Designing a minibinder against a death-on-curing family toxin

A phenylalanine on one of the target's helices presents its ring to the binder, with a lysine, an arginine and a glutamate nearby. That ring is our landmark on the target, a type II toxin-antitoxin system death-on-curing family toxin from Bacteroidota. The binder is a three-helix protein of 71 residues. All structures and outcomes here come from a prediction model, and real binding may differ.

Target sequence: MFSLEDVILYHDKAIELYGGSRGIRDYGLLDAALHRPWQTFGGEDLYPGCFEKAAAIAESVILNHPFIDGNKRTAFLLCEALLENSNYTINEETDVIYDFLIGYLWEN

Starting binder sequence: MEELKKLFSIALSLAAELGSEKGKKLYRDFREEFLEGDEDGSVETIIEKLMNFIKKAAKEIAEERKEKAAQ

Here is the predicted structure of the unmutated complex.
């Protein structure tokens, strides 16, 4: 799980590497974005795999726009960091989506 | 709304499957385009970039699996 400090470090890195103004526009929206990947419903993970968790934080940072600048860049760096720090969890939904997409792209 | 998250999930899972030098270059080009591109881009622009990468990555993974199966 990412702490607020971790997310701010990735934001600072995004600004350092690609430019823009450092800063948080809305702390509440940032807090919501960083917690979303580990939310549960009925005792079950809403985002059970590392790819789903990475996608959830990326989407939330992009749409919530919690930083002054670099929201898209920070979102991308965070999803990479989540995957890099996680052991990949192979799940059948990811494999099924992949198989359907491969079939669709090749036969259409 | 759900489209963006779904496409991110698919793109990242395909990126994790790319093993060839050509496949890794596809991810690096996509990553560079995303990170060095205009931050003011719309959600629709992000979706287009994700879809373009997914198409190319899925095709490359299919070729990698054919080559591996032939060994």

The landmark is the target's Phe76. At the start, the binder's second helix lies across it, and the following loop runs past the target's Lys72 and Arg73. The first helix covers a largely nonpolar surface that includes the target's Phe51, Ala55 and Ile62, while the third reaches its Leu101 and Leu105. Each round makes replacements in the binder and is compared with the baseline, the best design so far.

1. Q: What happens if we change glutamate 2 to aspartate and phenylalanine 34 to valine? A: Predicted binding is essentially unchanged, and the starting design remains the baseline. In the second helix, Phe34 rests against the target's Lys72 and Phe76, whereas the smaller valine reaches only Phe76. Near the start of the first helix, Glu2 grazes the target's Glu59, and aspartate puts a negative charge close to that acid. The pose also shifts, trading several contacts for others, so the unchanged outcome may conceal effects that cancel.

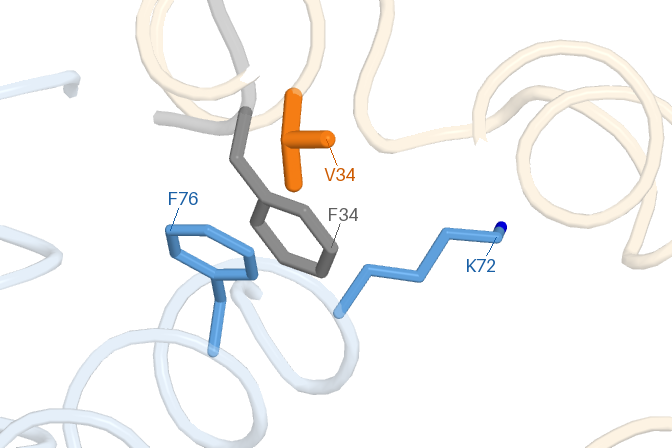
Phenylalanine 34 to valine beside the target's Lys72 and Phe76, with the old side chain in gray, the new one in orange and target residues in blue. Only one of the repeated predictions is pictured each time, with dashes for its possible hydrogen bonds; a bond that most other predictions lack is treated as absent in the text.

2. Q: How does the loop after the second helix respond to glycine 37 to proline and aspartate 40 to methionine? A: Predicted binding is weaker, so neither is kept. The backbone of Gly37 hydrogen-bonds to the target's Arg73; proline touches the target's Tyr18 instead. Asp40 only brushes the target's Lys72, and methionine finds no lasting partner. Nearby, the binder's Leu35 loses its backbone bond to Arg73 and its Glu36 leaves Tyr18. Proline's rigid ring plausibly prevents a turn that glycine allows, although the methionine may contribute.

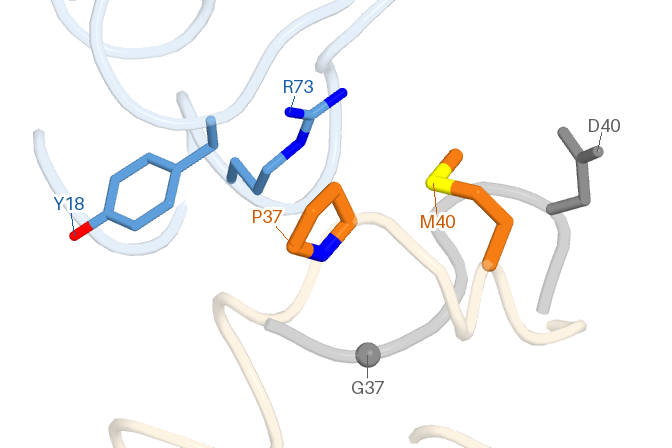
Glycine 37 to proline and aspartate 40 to methionine, with the target's Tyr18 and Arg73 and the old binder laid onto the new pose.

3. Q: What about glutamate 2 to serine together with phenylalanine 34 to tyrosine? A: Predicted binding is improved, and this pair enters the baseline. Tyr34 keeps the ring's contacts with the target's Lys72 and Phe76 and adds a hydrogen bond to the backbone of Lys72. A hydroxyl seems well suited to this spot, where nonpolar surface meets polar backbone. Ser2 grazes the target's Glu59 as glutamate did, but without a like charge, and the binder's Met51 gains contact with the target's Tyr104. Either replacement could be helping.

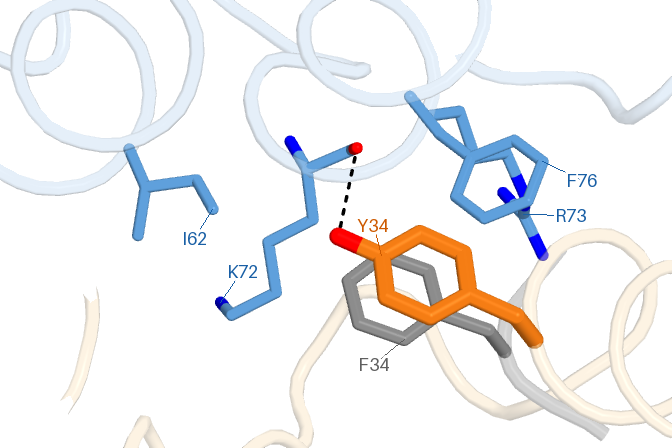
Phenylalanine 34 to tyrosine among the target's Ile62, Lys72, Arg73 and Phe76.

4. Q: Suppose we change leucine 4 to methionine and isoleucine 46 to tyrosine? A: The modelled interaction gets much weaker, and the baseline stands. From the first helix, Leu4 touches the target's Glu59, Ile62 and Leu63; methionine retains only Glu59. From the third, Ile46 touches the target's Ile62 and Lys72; tyrosine retains only Lys72. Both positions thus let go of Ile62, suggesting that branched aliphatic side chains fit around it better. The binder also loses contacts with the target's Leu101 and Tyr104, and its Lys5 ends up near the target's similarly charged Arg36.

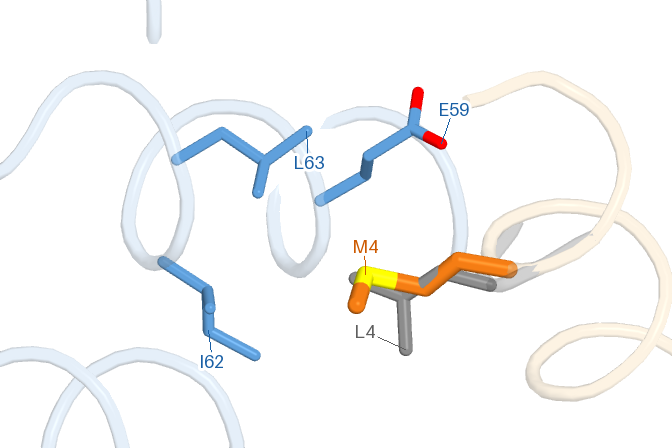
Leucine 4 to methionine beside the target's Glu59, Ile62 and Leu63.

5. Q: What follows from leucine 12 to glutamate and arginine 31 to lysine? A: Predicted binding is greatly reduced, and we discard both. The model cannot place this binder reliably, so we can reason only from the old contacts. Leu12, in the first helix, sits against the target's Ala54, Cys79 and Leu83, a nonpolar patch where burying a carboxylate should be costly. Arg31, in the second, lies along the target's Phe76 and forms a salt bridge with its Glu80. Lysine preserves that charge, making the glutamate the likelier cause, though this round cannot separate them.

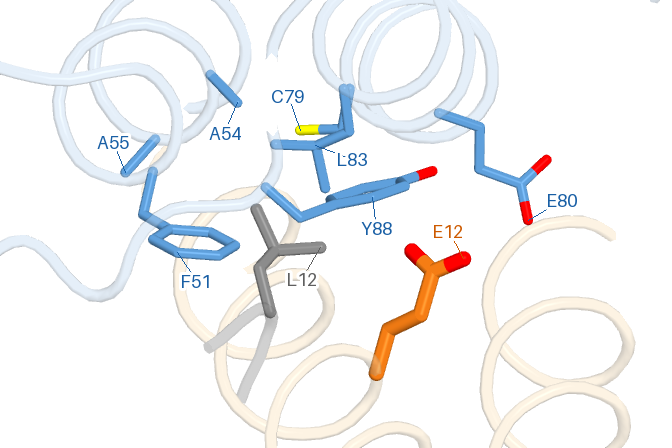
Leucine 12 to glutamate, laid onto the earlier design's pose, near the target's Phe51, Ala54, Cys79, Leu83 and Tyr88.

6. Q: And if the replacements are leucine 35 to glutamate and lysine 55 to asparagine? A: Predicted binding is far weaker, and the baseline is retained. Again no trustworthy pose emerges. Near the end of the second helix, Leu35 nestles among the target's Tyr18, Arg73, Phe76 and Leu77. Glutamate might seem a partner for the arginine, but it would have to shed water to enter these mostly nonpolar surroundings. In the third helix, the shorter asparagine may also forfeit the contact that Lys55 makes with the target's Leu105.

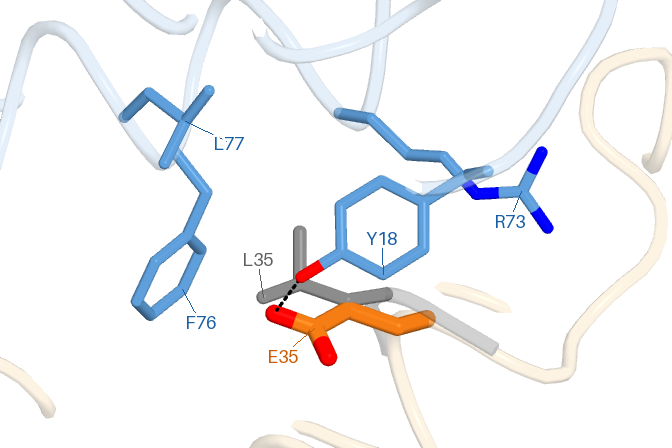
Leucine 35 to glutamate with the target's Tyr18, Arg73, Phe76 and Leu77.

7. Q: How do two aromatic replacements fare, serine 13 to tryptophan and leucine 35 to tyrosine? A: The modelled interaction gets weaker, so neither goes forward. In the first helix, Ser13 touches the target's Phe51, and tryptophan extends this to Thr94, Ile97 and Leu101. Tyr35 keeps the leucine's contacts and adds a hydrogen bond to the target's Glu80. Meanwhile the binder's Glu36 and Lys55 lose the target's Tyr18 and Leu105, respectively. The local gains do not explain the outcome; perhaps the bulky rings disturb the fit elsewhere.

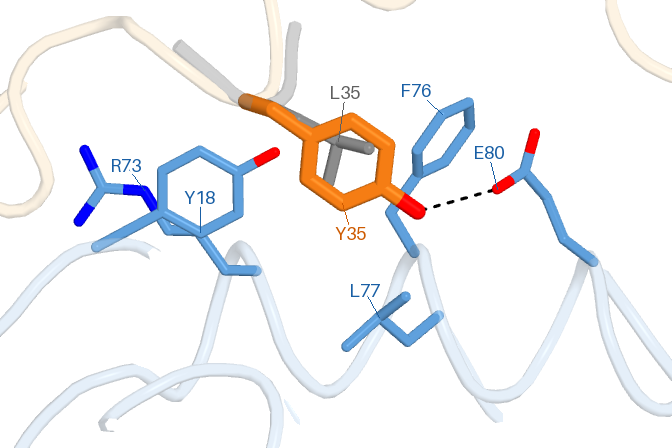
Leucine 35 to tyrosine with the target's Tyr18, Arg73, Phe76, Leu77 and Glu80.

8. Q: What do we get from lysine 5 to methionine and glycine 19 to serine? A: Predicted binding is stronger, and both join Ser2 and Tyr34 in the baseline. Met5, in the first helix, touches the same target residues as lysine: Tyr47, Ala55, Ala56 and Glu59. Loop position 19 stays clear of the target with either residue, and the binder's Met51 loses the target's Tyr104, so the contacts alone do not account for the gain. One reasonable inference is that methionine offers similar reach without bringing a positive charge near the alanines and the target's Arg36. Serine might help through the loop's shape.

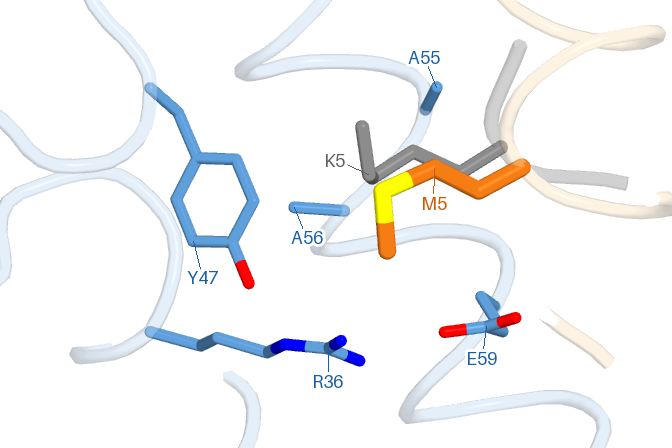
Lysine 5 to methionine with the target's Arg36, Tyr47, Ala55, Ala56 and Glu59.

9. Q: Now what of methionine 5 to glutamate and tyrosine 34 to phenylalanine? A: Predicted binding is reduced, and Met5 and Tyr34 stay. Glu5 forms a salt bridge with the target's Arg36, but it gives up Tyr47 and Ala55 and sits near the negative Glu59. Phe34 still touches the target's Lys72 and Phe76, without the hydrogen bond to the Lys72 backbone. The result fits a role for both the methionine and the hydroxyl, and shows that a new salt bridge need not outweigh what is lost.

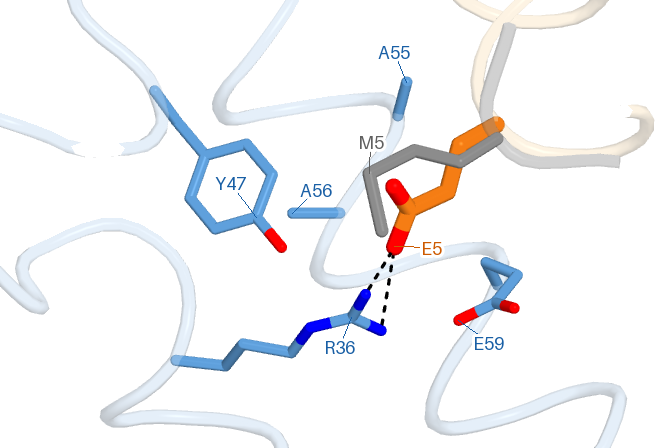
Methionine 5 to glutamate with the target's Arg36, Tyr47, Ala55, Ala56 and Glu59.

10. Q: Where do methionine 5 to isoleucine and glutamate 36 to lysine lead? A: They lead to weaker predicted binding and are set aside. Ile5 holds on to the target's Ala55, Ala56 and Glu59 but misses Tyr47, as glutamate did, so length may matter here as well as nonpolar character. At the end of the second helix, Lys36 touches the target's Tyr18 just as Glu36 does, although the reversed charge could carry its own cost. A new contact between the binder's Ile10 and the target's Ile97 does not compensate.

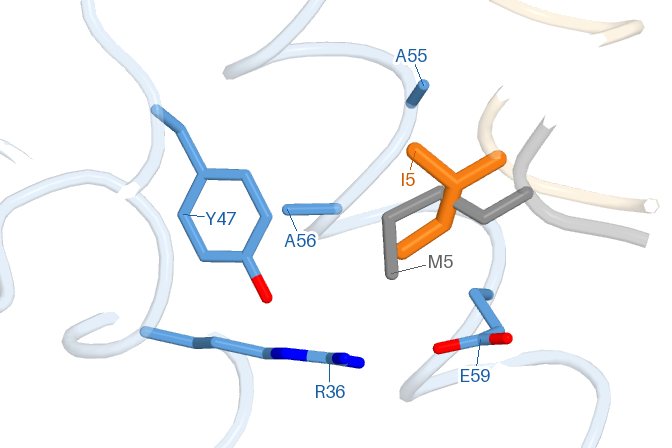
Methionine 5 to isoleucine with the target's Arg36, Tyr47, Ala55, Ala56 and Glu59.

11. Q: What is the effect of alanine 15 to tryptophan and isoleucine 61 to leucine? A: The modelled interaction gets weaker, leaving the baseline as it is. Neither original residue consistently touches the target. From the first helix, Trp15 now reaches the target's Glu80 and Leu83, and from the third, Leu61 skims its Tyr98. These additions do not explain the decline. The large ring may crowd Glu80, which partners the binder's Arg31, or either replacement may unsettle the binder's own helices.

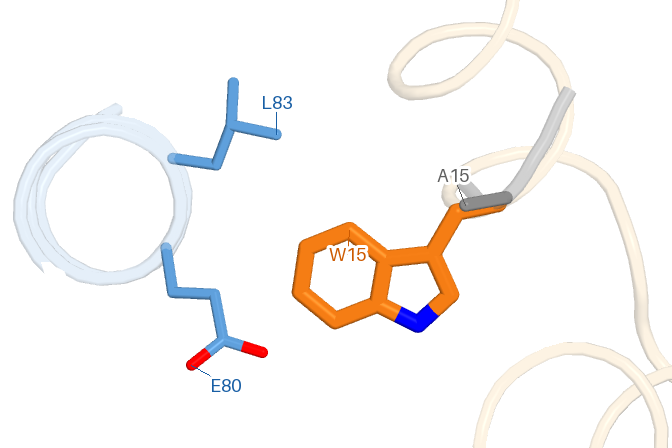
Alanine 15 to tryptophan beside the target's Glu80 and Leu83.

12. Q: How about alanine 16 to lysine with alanine 62 to phenylalanine? A: Predicted binding is reduced, and both alanines remain. In the first helix, Ala16 meets the target's Phe51 and Tyr88, and lysine meets the same rings. In the third, Ala62 lightly touches the target's Tyr98, while phenylalanine makes no persistent contact. So little changes that the cause is uncertain, but a small helix-favoring residue may suit the space by those rings better than a long charged one.

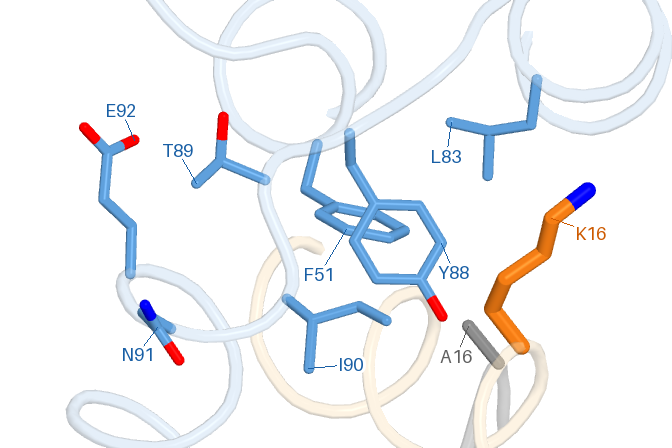
Alanine 16 to lysine near the target's Phe51, Leu83, Tyr88 and Ile90.

13. Q: What does the model make of serine 9 to leucine and leucine 35 to lysine? A: Predicted binding is much weaker, and the pair is dropped. The binder's placement becomes too uncertain to read new contacts. Ser9, in the first helix, lies just within reach of the target's Phe51, Glu52 and Ala55, where leucine may lack room. Lys35 would bring a positive charge beside the target's Arg73 and into the pocket lined by Tyr18, Phe76 and Leu77. Together with round 6, this suggests that neither charge suits the pocket, though each came with a second replacement.

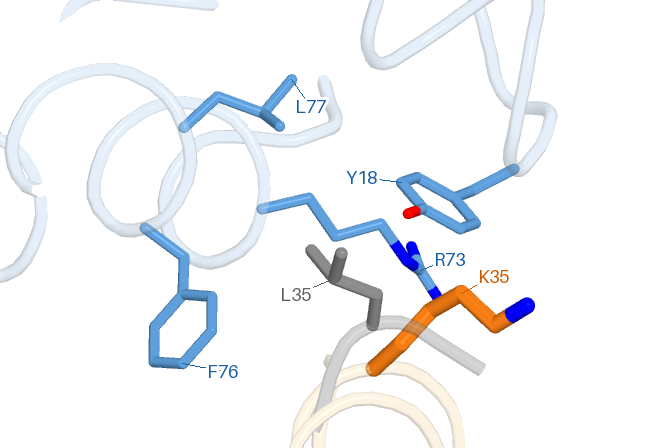
Leucine 35 to lysine with the target's Tyr18, Arg73, Phe76 and Leu77.

14. Q: What happens with leucine 35 to isoleucine and glutamate 39 to proline? A: The modelled interaction gets far weaker, so we keep the baseline. Ile35 preserves most of the leucine's contacts but no longer reaches the target's Leu77. The larger change is in the loop, where Glu39 hydrogen-bonds to the backbone of the target's Asn71, Lys72 and Arg73 and forms a salt bridge with Arg73. Proline, with neither a carboxylate nor a backbone NH, merely brushes Arg73. The binder's Gly37 also loses its bond to Arg73, and its Glu36 leaves the target's Tyr18. Loss of this polar network probably explains much of the drop.

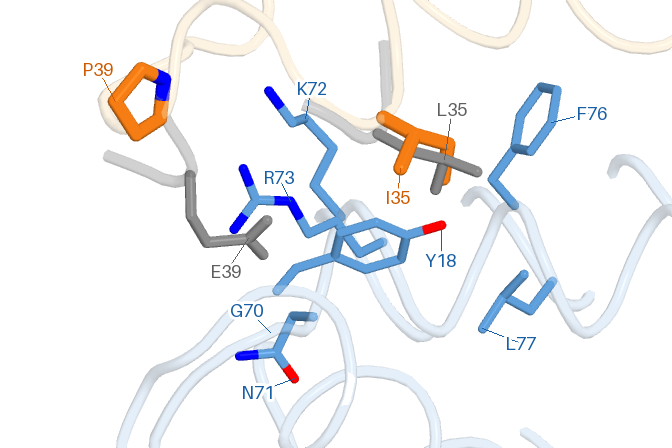
Leucine 35 to isoleucine and glutamate 39 to proline, with the target's Tyr18, Asn71, Lys72, Arg73 and Leu77.

15. Q: What comes of leucine 18 to valine and glutamate 36 to leucine? A: Predicted binding is about the same, and the baseline does not move. Loop position 18 of the binder has no regular contact with the target either way. Leu36 leans on the target's Tyr18 as glutamate does. Since lysine also makes that contact, it seems to need only a stretch of carbon chain, and the negative charge appears dispensable.

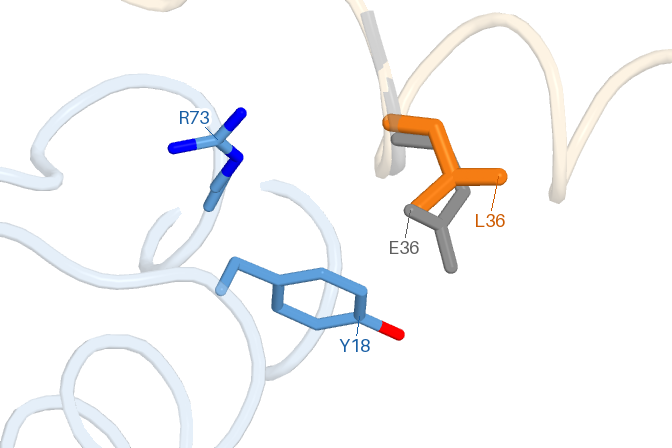
Glutamate 36 to leucine beside the target's Tyr18 and Arg73.

16. Q: Suppose we take isoleucine 10 to alanine and phenylalanine 30 to tyrosine? A: Predicted binding is weaker, and neither is carried forward. Ile10 reaches from the first helix to the target's Leu101, which alanine is too short to touch. In the second helix, Tyr30 meets the target's Phe76 just as phenylalanine does, but its hydroxyl gains no hydrogen bond to the target, unlike that of Tyr34. The lost nonpolar contact is the visible cost, and an unpartnered hydroxyl may add to it.

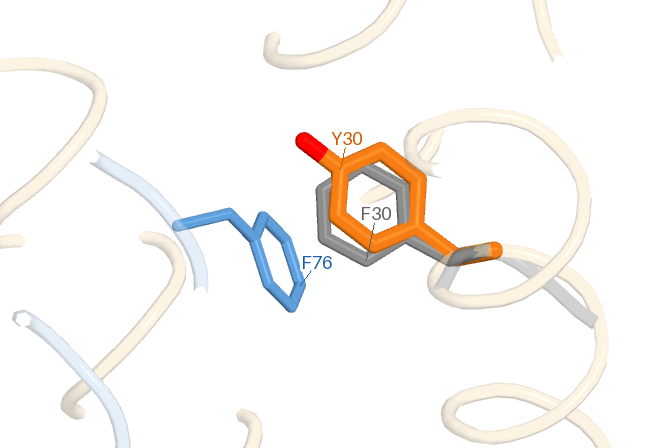
Phenylalanine 30 to tyrosine beside the target's Phe76, with the old binder laid onto the new pose.

17. Q: How does the design respond to arginine 31 to proline and isoleucine 54 to alanine? A: Predicted binding is sharply reduced, and the baseline holds. The model settles on no dependable arrangement. Proline cannot reproduce the salt bridge from Arg31 to the target's Glu80, and it is likely to distort the helix that covers the target's Phe76. In the third helix, alanine would probably fall short of the target's Leu105, which Ile54 touches. Damage to the fold and to the interface are both plausible.

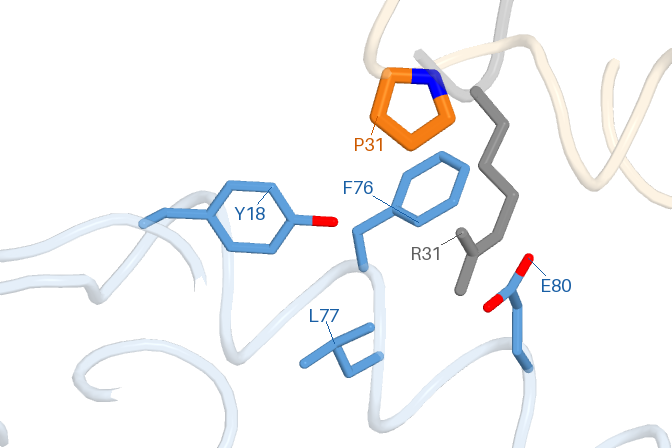
Arginine 31 to proline, laid onto the earlier design's pose, with the target's Tyr18, Phe76, Leu77 and Glu80.

18. Q: What results from alanine 16 to proline and glutamate 17 to lysine? A: The modelled interaction gets weaker, and the pair is not adopted. Glu17 only skirts the target's Ile90, whereas lysine forms a salt bridge with its Asp95. Pro16, however, loses the alanine's contacts with the target's Phe51 and Tyr88. Proline may bend this end of the first helix, outweighing any benefit from the new charge pair.

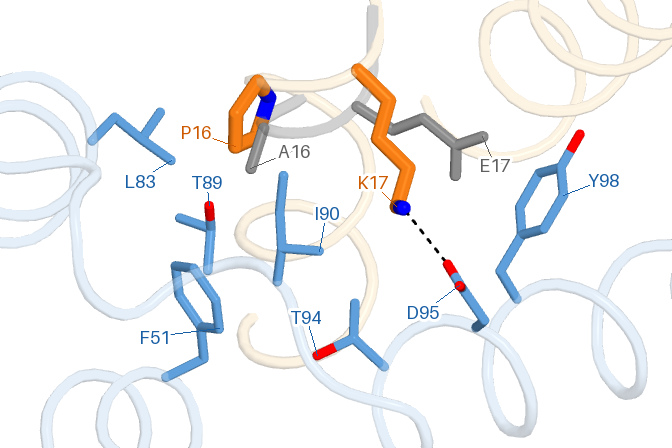
Alanine 16 to proline and glutamate 17 to lysine near the target's Phe51, Leu83, Ile90 and Asp95.

The best design overall is the baseline set in round 8. It carries glutamate 2 to serine, lysine 5 to methionine, glycine 19 to serine and phenylalanine 34 to tyrosine. Its predicted binding is far stronger than that of the start, and the model is confident in its interface.

Final binder sequence: MSELMKLFSIALSLAAELSSEKGKKLYRDFREEYLEGDEDGSVETIIEKLMNFIKKAAKEIAEERKEKAAQ

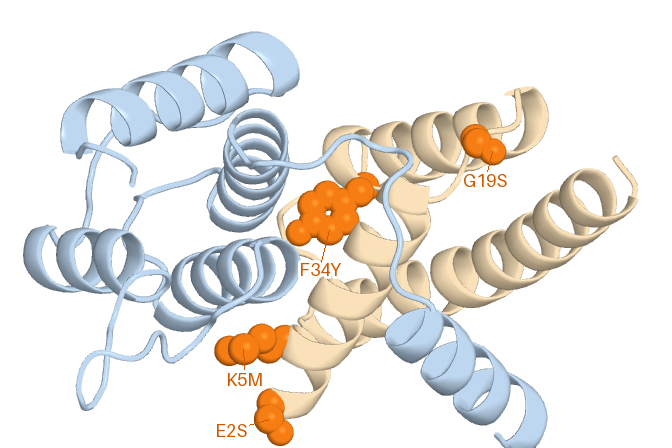
The whole final complex, with the target in pale blue, the binder in pale orange and the side chains that differ from the start as orange spheres.

So what does this target want? Because replacements came in pairs, each preference is an inference. Around the target's Phe76, the predictions favor aromatic rings at binder positions 27, 30 and 34, with Tyr34 bonding to the target's Lys72 backbone. They favor Arg31 opposite the target's Glu80, leucine in the pocket at position 35, and a loop in which Gly37 and Glu39 engage the target's Asn71 to Arg73 stretch.

Along the first helix, they favor a long, uncharged Met5 reaching the target's Tyr47, nonpolar Leu4, Phe8, Ile10 and Leu12, and small residues at positions 9, 13 and 16. In the third helix, Ile46 and Ile54 cover the target's Ile62 and Leu105. Binder positions 18 and 36 appear more tolerant. The predictions disfavor charges at positions 12 and 35, proline in the contacting helices or the loop at Arg73, and extra bulk or salt bridges gained at the expense of the existing fit.